Editing a minibinder against a DUF3876 domain-containing protein

The target is a DUF3876 domain-containing protein from Bacteroidales, possibly a single domain of it: MFSKFNITDSCSTSTDFSMREITGRWVSREGAPAIRIYRNISRKKGGIRLSLTYNNPLEVCDCTVYNVFGLHYIELYERIEITYDREQEVLHLSAFGEYVRQED

The starting binder has the sequence: MEELFDEFIEIVETSPEKELKEKLKKLYRKMRKELSYEERKELFRRMFLQAKRLVKKDPRLGYRVIIILYNLKKEDEEEENN

Here is the predicted structure of the unmutated complex.
């Protein structure tokens, strides 16, 4: 019944990842802004935030990460979908490209 | 609206990185003085589309413009709700 292997999708770029798996700092392979995904501890229900950052000069924005029926996304100028390749540890944002985890 | 969009194009094509944010803020203030909220929403939409195109040839500039515009759009929405 509760299987470790989702029967609907075995692809690593699917909806079978949790937000906890993708928290942290990520660096773009393609020159997009660095991102940080984090839990906003000031909210009663808890919430997952995503910040986009460029340095020199500093530019930053912050937005909510939504999860609707397993589809993870942010709303900027358009919906930007988030998928995750667990084997490669690569995060993909549809309009921003691929990200690799930044070592803390 | 077309004049303000043309000004946006000039700003992103000619401004040094250090001046970009302030010039876009000044443009935003003009937008608030000259346009209705519905007109500003449409202008933001057009500016975001242009920024998407810019990402393809100058990703750093294009993405920086997107971040700045997003923050201004959020500010505009908050001001309109008050």
């Amino acid at each position: 019944m509760f299987s470790k292997f989702n029967i609907t999708d075995s692809c690593s770029t699917s909806t079978d990842f949790s937000m906890r798996e993708i928290t942290g700092r990520w660096v773009s392979r393609e020159g997009a802004p660095a991102i940080r995904i984090y839990r906003n501890i000031s909210r009663k229900k808890g919430g997952i935030r995503l910040s986009l950052t460029y340095n020199n000069p500093l530019e930053v924005c912050d937005c909510t990460v939504y999860n609707v029926f397993g589809l993870h996304y942010i709303e900027l100028y358009e919906r930007i979908e988030i998928t995750y390749d667990r084997e490669q540890e690569v995060l993909h944002l549809s309009a921003f490209g691929e990200y690799v985890r930044q070592e803390d | 609206m077309e004049e303000l969009f043309d000004e946006f194009i000039e700003i992103v094509e000619t401004s040094p990185e250090k001046e970009l944010k302030e010039k876009l803020k000044k443009l935003y203030r003009k937008m608030r003085k000259e346009l209705s909220y519905e007109e500003r929403k449409e202008l933001f939409r057009r500016m975001f589309l242009q920024a998407k195109r810019l990402v393809k040839k100058d990703p750093r500039l294009g993405y920086r413009v997107i971040i700045i515009l997003y923050n201004l759009k959020k500010e505009d929405e908050e001001e309109e709700n008050n």

All structures and binding effects described here are predicted by computation; none has been measured in a laboratory.

Step 1 makes p.Lys21Glu in the binder's second helix, where Lys21 lies against the target's Glu59 and forms a salt bridge with it. The variant's predicted affinity is lower than that of the starting design, which remains the incumbent, the best design so far. Glu21 puts a negative charge beside the target's carboxylate, probably turning attraction into repulsion.

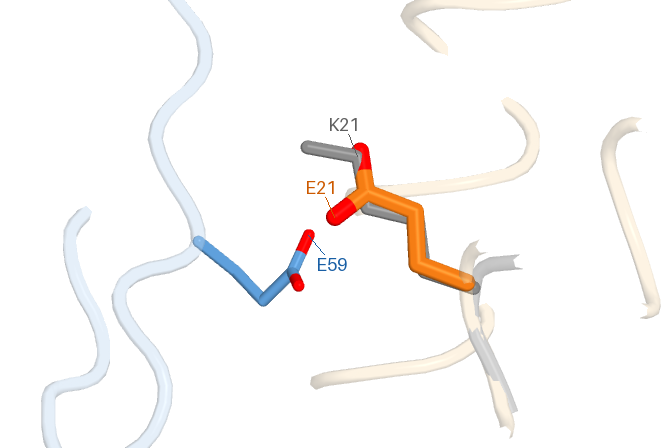
The edit p.Lys21Glu beside target Glu59, with the old side chain gray, the new one orange and the target's residues blue. In every panel, a dashed line is a polar contact in that particular model; the text goes by what most predictions agree on, which may be fewer bonds.

Step 2 makes p.Lys18Glu in the same helix, at a lysine with no steady target contact. With this edit, the binder is predicted to bind more avidly, and Glu18 is carried forward in a new incumbent. The glutamate only grazes the target's Pro57, so the contacts do not explain the gain.

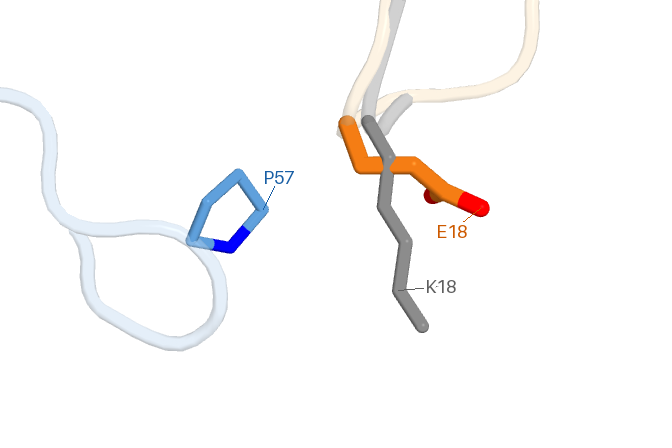
The edit p.Lys18Glu with target Pro57.

Step 3 makes p.Glu17Ile/p.Ile67Ser. Binder Glu17 just brushes the target's Asn56 and Pro57, while Ile67, in the fourth helix, nestles among target Pro33, Leu52, Glu59, Val60 and Cys61. Judged against the incumbent, the pair confers greatly diminished predicted binding and is dropped. The binder can no longer be placed confidently on the target. A small polar serine plausibly fills that largely nonpolar site poorly, though neither edit is tested alone.

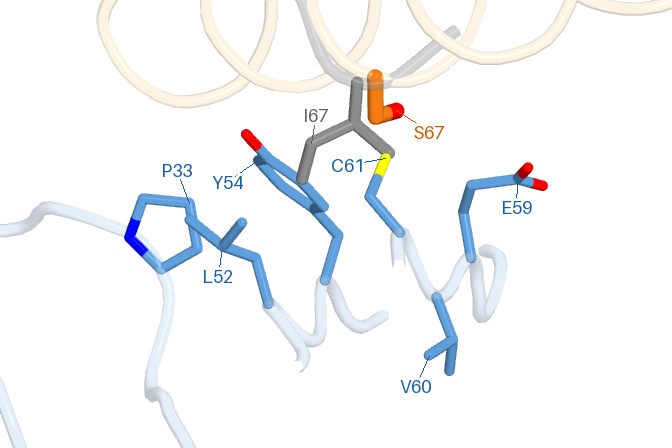
The edit p.Ile67Ser with target Pro33, Leu52, Val60 and Cys61.

Step 4 makes p.Lys52Phe in the third helix, where the lysine rests on target Tyr77 and pairs with target Glu78. The variant's computed affinity is far below the incumbent's, so the lysine stays. Phe52 lies against the target's Ile80 and Ala95 instead, and binder Ile66 loses touch with target Tyr77. The new nonpolar contacts apparently cannot replace the salt bridge and the packing around that tyrosine.

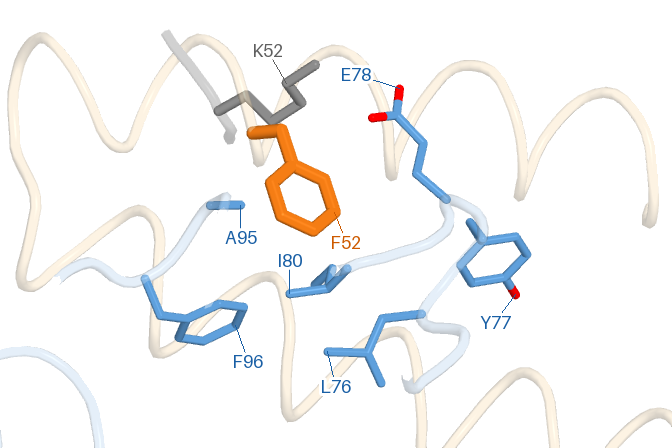
The edit p.Lys52Phe with target Tyr77, Glu78, Ile80 and Ala95.

Step 5 makes p.Tyr63His in the fourth helix. The tyrosine sits against the target's Ala32, Pro33, Tyr54 and Phe96 and hydrogen-bonds to the backbone of target Ala95. With histidine, the binder is expected to bind far less avidly, and the edit is discarded. His63 keeps the same packing partners but loses the hydrogen bond, probably because it cannot reach as far as the tyrosine hydroxyl. Binder Asn71 also comes away from target Cys61.

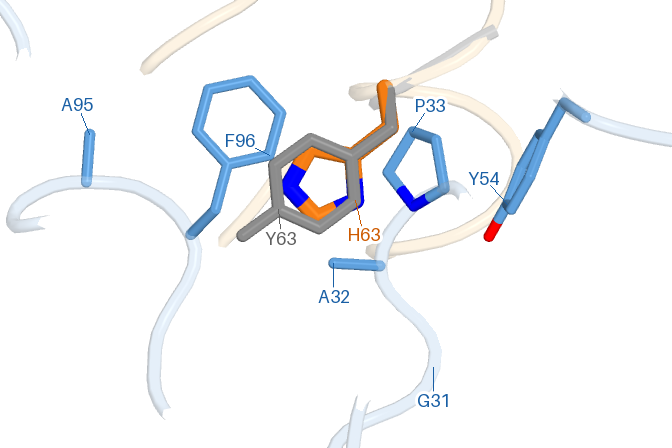
The edit p.Tyr63His with target Ala32, Pro33, Tyr54, Ala95 and Phe96.

Step 6 makes p.Arg60Leu/p.Ile68Asn, both in the fourth helix. Arg60 leans on target Tyr54 and hydrogen-bonds to the target backbone at Asn55 and Asn56; Ile68 touches target Glu59. Against the incumbent, the pair confers much weaker modelled binding and is rejected. Leu60 keeps only the tyrosine contact. Asn68 hydrogen-bonds to target Glu59, which gains a contact with binder Arg64 but loses its packing and salt bridge with binder Lys21. Either edit could be responsible.

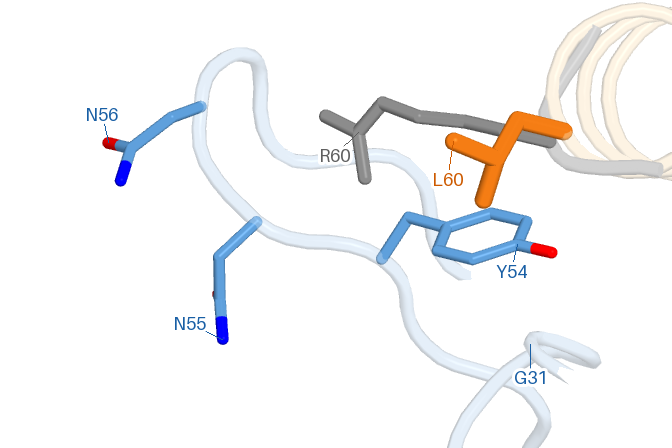
The edit p.Arg60Leu with target Tyr54, Asn55 and Asn56.

Step 7 makes p.Arg64Glu. This fourth-helix arginine lies along the target's Tyr54 and Pro57 and hydrogen-bonds to the target backbone at Asn55 and Pro57. Predicted affinity is far lower than the incumbent's, and Arg64 is retained. No reliable bound arrangement emerges. Glutamate cannot donate hydrogen bonds to backbone carbonyls, and the nearby target Glu59 may also repel it.

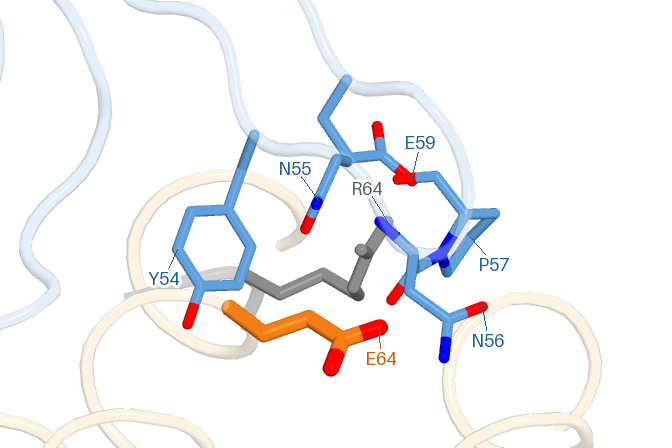
The edit p.Arg64Glu with target Tyr54, Asn55, Pro57 and Glu59.

Step 8 makes p.Glu18His/p.Asn71Met. Glu18 grazes target Pro57, while Asn71, in the fourth helix, hydrogen-bonds to the backbone of target Val60 and touches target Cys61. With both edits, the binder is predicted to bind much less avidly, so neither is kept. Its placement on the target becomes uncertain. Methionine cannot reproduce the amide's bond to the target strand, but the favorable Glu18 is removed too, so the blame cannot be divided.

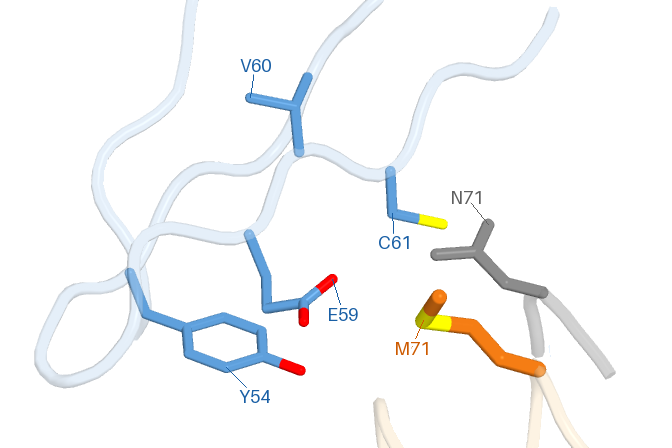
The edit p.Asn71Met with target Val60 and Cys61.

Step 9 makes p.Arg60Gln, replacing the arginine that meets target Tyr54 and the backbone of target Asn55 and Asn56. Judged against the incumbent, the edit sharply diminishes computed binding and is set aside. Gln60 retains only the tyrosine contact. Binder Tyr63 and Arg64 also lose their hydrogen bonds to the target backbone, although Arg64 gains a salt bridge with target Glu59. The cost may lie in this wider unravelling.

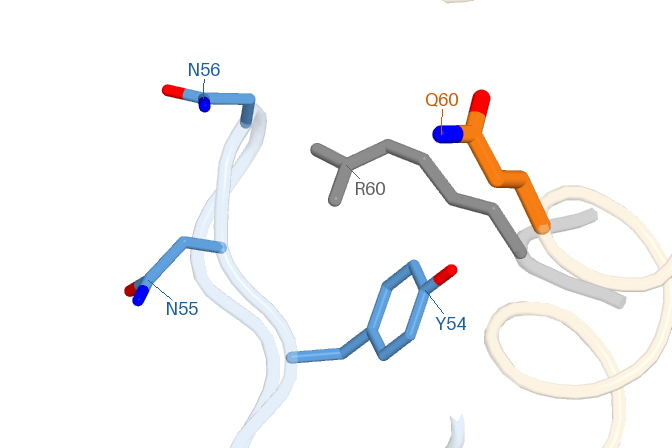
The edit p.Arg60Gln with target Tyr54, Asn55 and Asn56.

Step 10 makes p.Pro59Thr early in the fourth helix, where the proline lightly touches target Tyr54. The variant's modelled affinity is much lower, and the incumbent stands. Thr59 skims the target's Glu30 and Gly31, while binder Arg64 gains contact with target Glu59 and loses its bond to target Asn55. A shift in how the helix sits is possible, but these small changes hardly explain so large a loss.

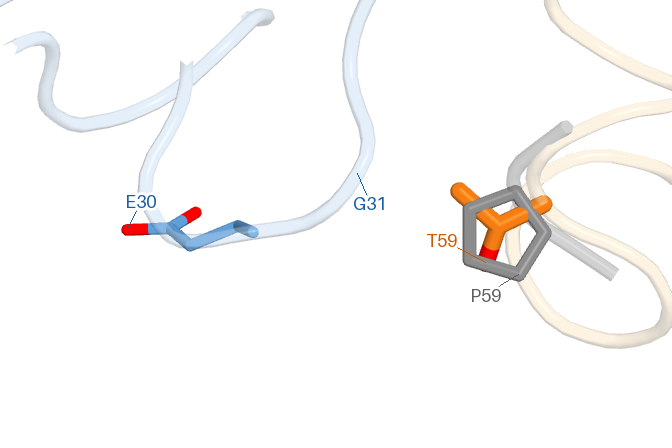
The edit p.Pro59Thr with target Glu30 and Gly31.

Step 11 makes p.Lys26Arg/p.Lys52Arg. Lys26, in the second helix, has no lasting target contact; Lys52 engages the target's Tyr77 and Glu78. With the two arginines, the binder is expected to bind far less avidly, and both are dropped. Arg26 still makes no steady contact, and Arg52 preserves the packing and salt bridge. Elsewhere, binder Tyr63 loses its bond to target Ala95, binder Arg64 trades target Tyr54 for Glu59, and binder Tyr70 gains target Cys63. Even edits that preserve charge can apparently disturb distant contacts, though which does so here is unknown.

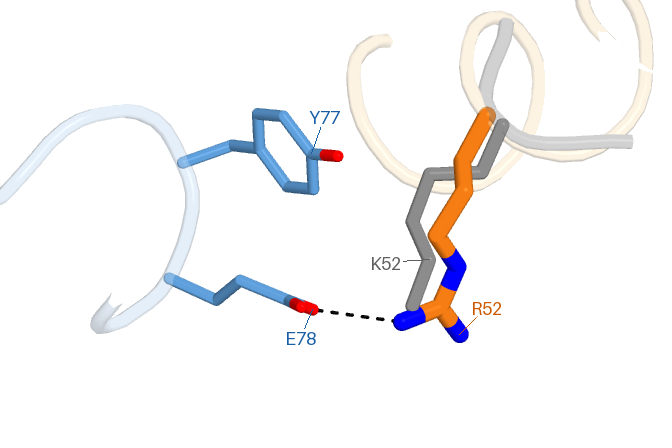
The edit p.Lys52Arg with target Tyr77 and Glu78.

Step 12 makes p.Tyr70Gln in the fourth helix, where the ring rests on the target's Cys61 and Leu76. Relative to the incumbent, the edit confers far poorer predicted binding and is not adopted. Gln70 keeps both neighbors and hydrogen-bonds to the backbone of target Tyr77, while binder Lys74 bonds to that of target Asp62. However, binder Ile67 loses the target's Val60 and Cys61, suggesting that the added hydrogen bonds do not repay looser central packing.

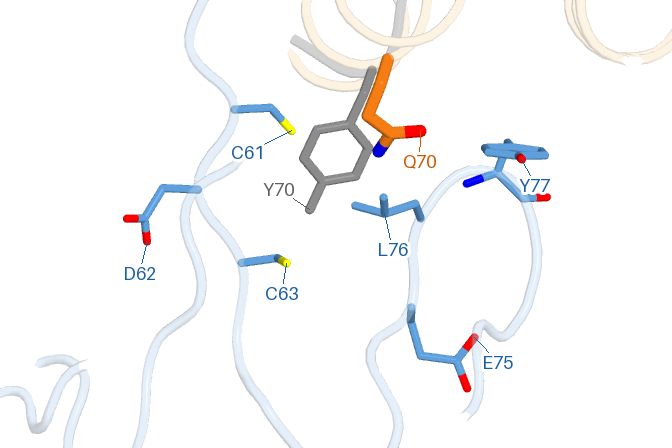
The edit p.Tyr70Gln with target Cys61, Asp62, Leu76 and Tyr77.

Step 13 makes p.Pro59Val/p.Ile68Glu. The binder's Pro59 brushes target Tyr54, and its Ile68 lies against target Glu59. Computed affinity falls far below that of the incumbent, which stays in place. The model finds no dependable way to seat the binder. Repulsion between the new Glu68 and target Glu59 is a reasonable guess, though the valine may contribute.

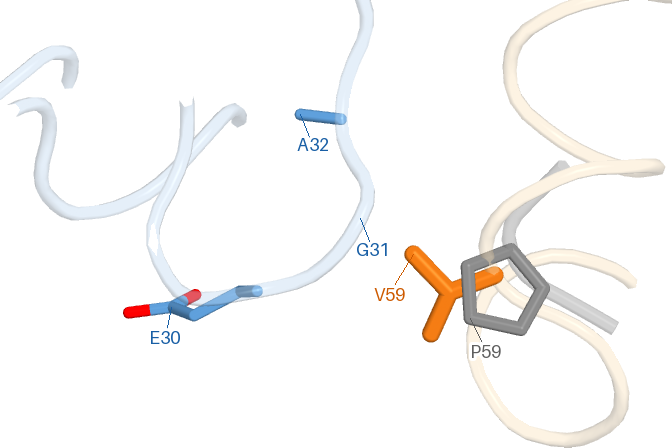
The edit p.Pro59Val with target Glu30, Gly31 and Ala32.

Step 14 makes p.Glu17Phe/p.Arg60Thr. Glu17 skims the target's Asn56 and Pro57; Arg60 contacts target Tyr54 and bonds to the adjoining loop backbone. With this pair, the binder is predicted to bind about as before, and the incumbent is not replaced. Phe17 settles on target Pro57, Thr60 keeps only target Tyr54, and binder Ile67 now reaches that tyrosine too. Binder Lys21 loses its salt bridge, and binder Arg64 its packing against target Pro57. The new packing may offset the losses, but neither edit is isolated.

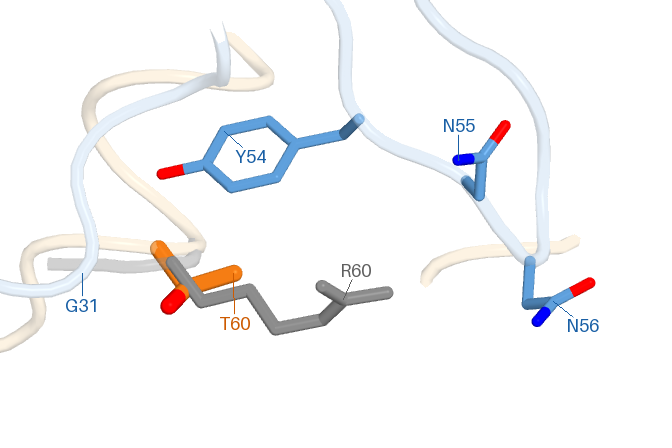
The edit p.Arg60Thr with target Tyr54, Asn55 and Asn56.

Step 15 makes p.Arg64Ser/p.Asn71Phe. Both original side chains hydrogen-bond to the target backbone, Arg64 at Asn55 and Pro57, and Asn71 at Val60. Judged against the incumbent, the pair confers greatly reduced modelled binding and is discarded. The complex is too uncertain for contacts to be read. Serine is probably too short to reach the loop, and a phenyl ring cannot replace an amide's hydrogen bond, so either edit could hurt.

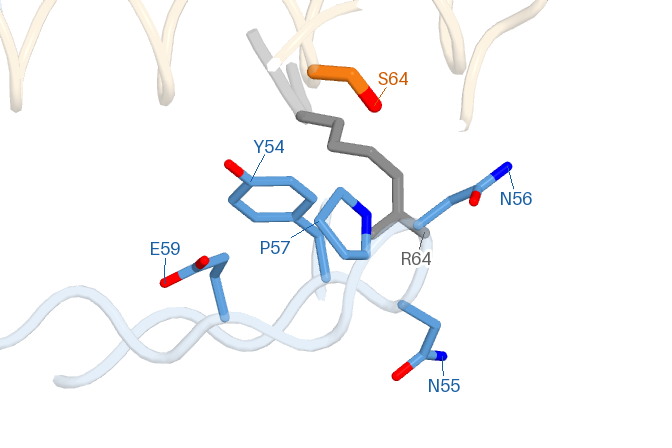
The edit p.Arg64Ser with target Tyr54, Asn55 and Pro57.

Step 16 makes p.Lys21Arg/p.Pro59Ile. Lys21 forms its salt bridge with target Glu59, and binder Pro59 makes only glancing contact with target Tyr54. The variant's predicted affinity is higher, and it becomes the incumbent, carrying both edits along with Glu18. Arg21 keeps the salt bridge and adds a hydrogen bond to the backbone of target Leu58. Ile59 rests on target Gly31, and binder Arg64 gains contact with target Glu59. Arginine's branched head can serve two partners, and isoleucine can cover backbone that glycine leaves exposed; either or both may explain the gain.

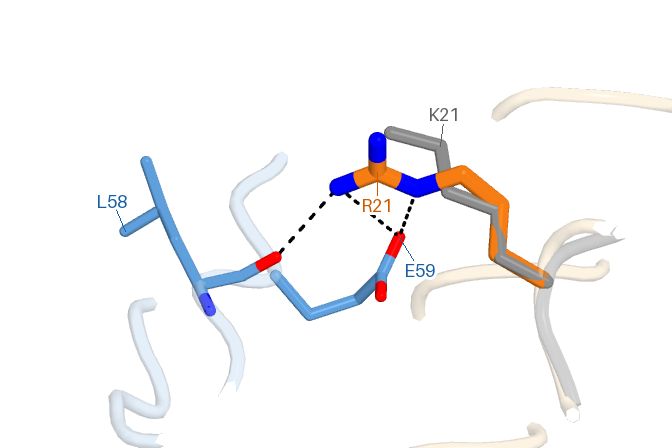
The edit p.Lys21Arg with target Leu58 and Glu59.

Step 17 makes p.Arg21Glu, replacing the arginine that links the target's Leu58 backbone and Glu59 side chain. With glutamate, the binder is expected to bind far less avidly than the incumbent, so Arg21 stays. Both interactions vanish, and like charges again sit close together. Binder Arg64 forms a salt bridge with target Glu59, but this seemingly does not compensate.

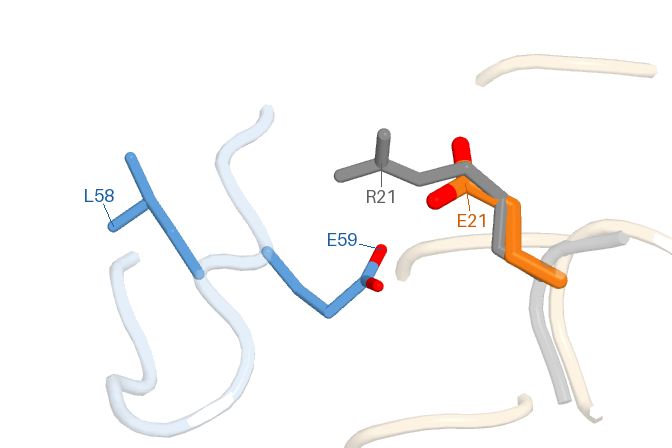
The edit p.Arg21Glu with target Leu58 and Glu59.

Step 18 makes p.Arg64Trp. The arginine now lies against the target's Tyr54, Pro57 and Glu59 and bonds to the target backbone at Asn55 and Pro57. Compared with the incumbent, the edit confers much weaker computed binding and is rejected. Trp64 keeps those packing partners and hydrogen-bonds to target Glu59, but the backbone bonds disappear and binder Ile67 loses target Leu52. Bulk seems a poor substitute for arginine's flexible reach and hydrogen-bond donors.

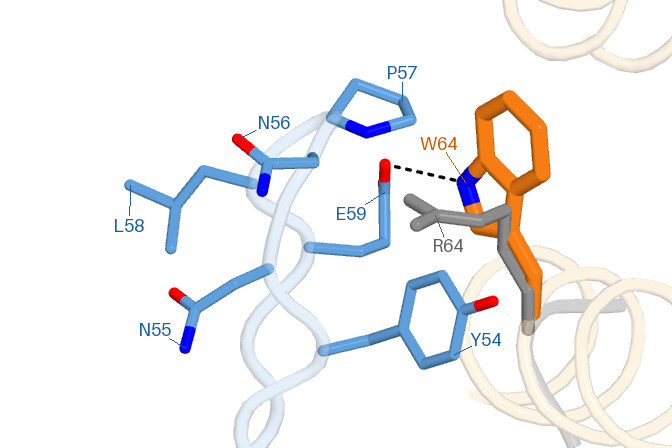
The edit p.Arg64Trp with target Tyr54, Asn55, Pro57 and Glu59.

Step 19 makes p.Lys52Phe on the present incumbent, where the lysine still meets the target's Tyr77 and Glu78. The variant's predicted affinity is lower, and the edit is dropped. Phe52 now leans on target Glu78 without pairing with its charge, and target Tyr77 gains binder Arg45 but loses binder Ile66. The salt bridge and the Ile66 contact are also lost in step 4, making them the likeliest causes.

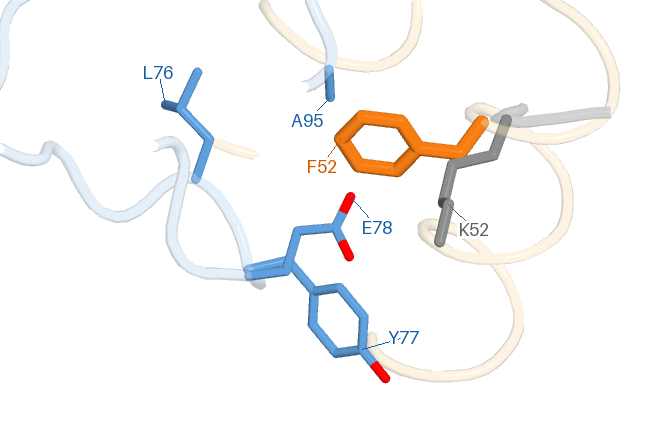
The edit p.Lys52Phe with target Leu76, Tyr77, Glu78 and Ala95.

The best design overall comes from step 16 and carries p.Lys18Glu/p.Lys21Arg/p.Pro59Ile. It is predicted to bind far better than the starting design, with a confidently modelled interface.

Its sequence is: MEELFDEFIEIVETSPEEELREKLKKLYRKMRKELSYEERKELFRRMFLQAKRLVKKDIRLGYRVIIILYNLKKEDEEEENN

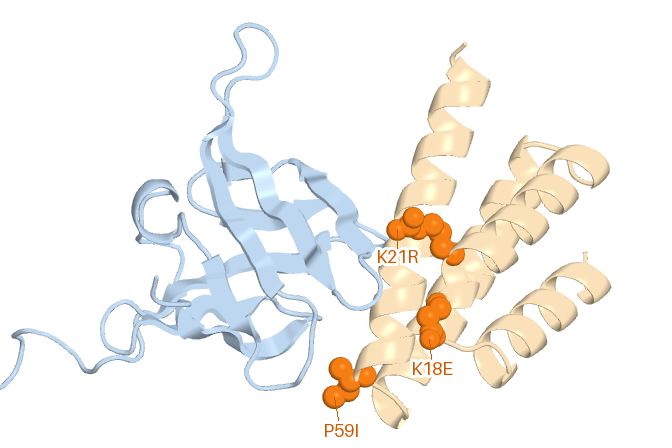
The whole final complex, with the target pale blue, the binder pale orange and the side chains that differ from the start as orange spheres.

The predictions favor a binder whose fourth helix carries most of the interface. Its Ile67 supplies nonpolar bulk against the target's Pro33, Leu52, Val60 and Cys61, and its Tyr70 lays a ring over target Cys61 and Leu76. Hydrogen bonds to the target backbone surround this packing: binder Tyr63 reaches Ala95, binder Arg64 reaches Asn55 and Pro57, and binder Asn71 reaches Val60. Binder Arg60 also bonds to the target loop, although threonine is tolerated there alongside Phe17. The evidence for Ile67 and Asn71 comes from their contacts and from paired edits.

At the flanks, the predictions favor positive charge facing the target's acids, with binder Arg21 at Glu59 and binder Lys52 at Glu78, while the binder's Phe48 and Ile66 rest on target Tyr77. Isoleucine at binder position 59 is favored in company with Arg21, and Glu18 helps for reasons the contacts leave open. The predictions disfavor acidic residues near target Glu59, at binder positions 21, 64 and possibly 68. They also disfavor smaller polar replacements for the central packing residues, and aromatic rings in place of the binder's Lys52 or Arg64.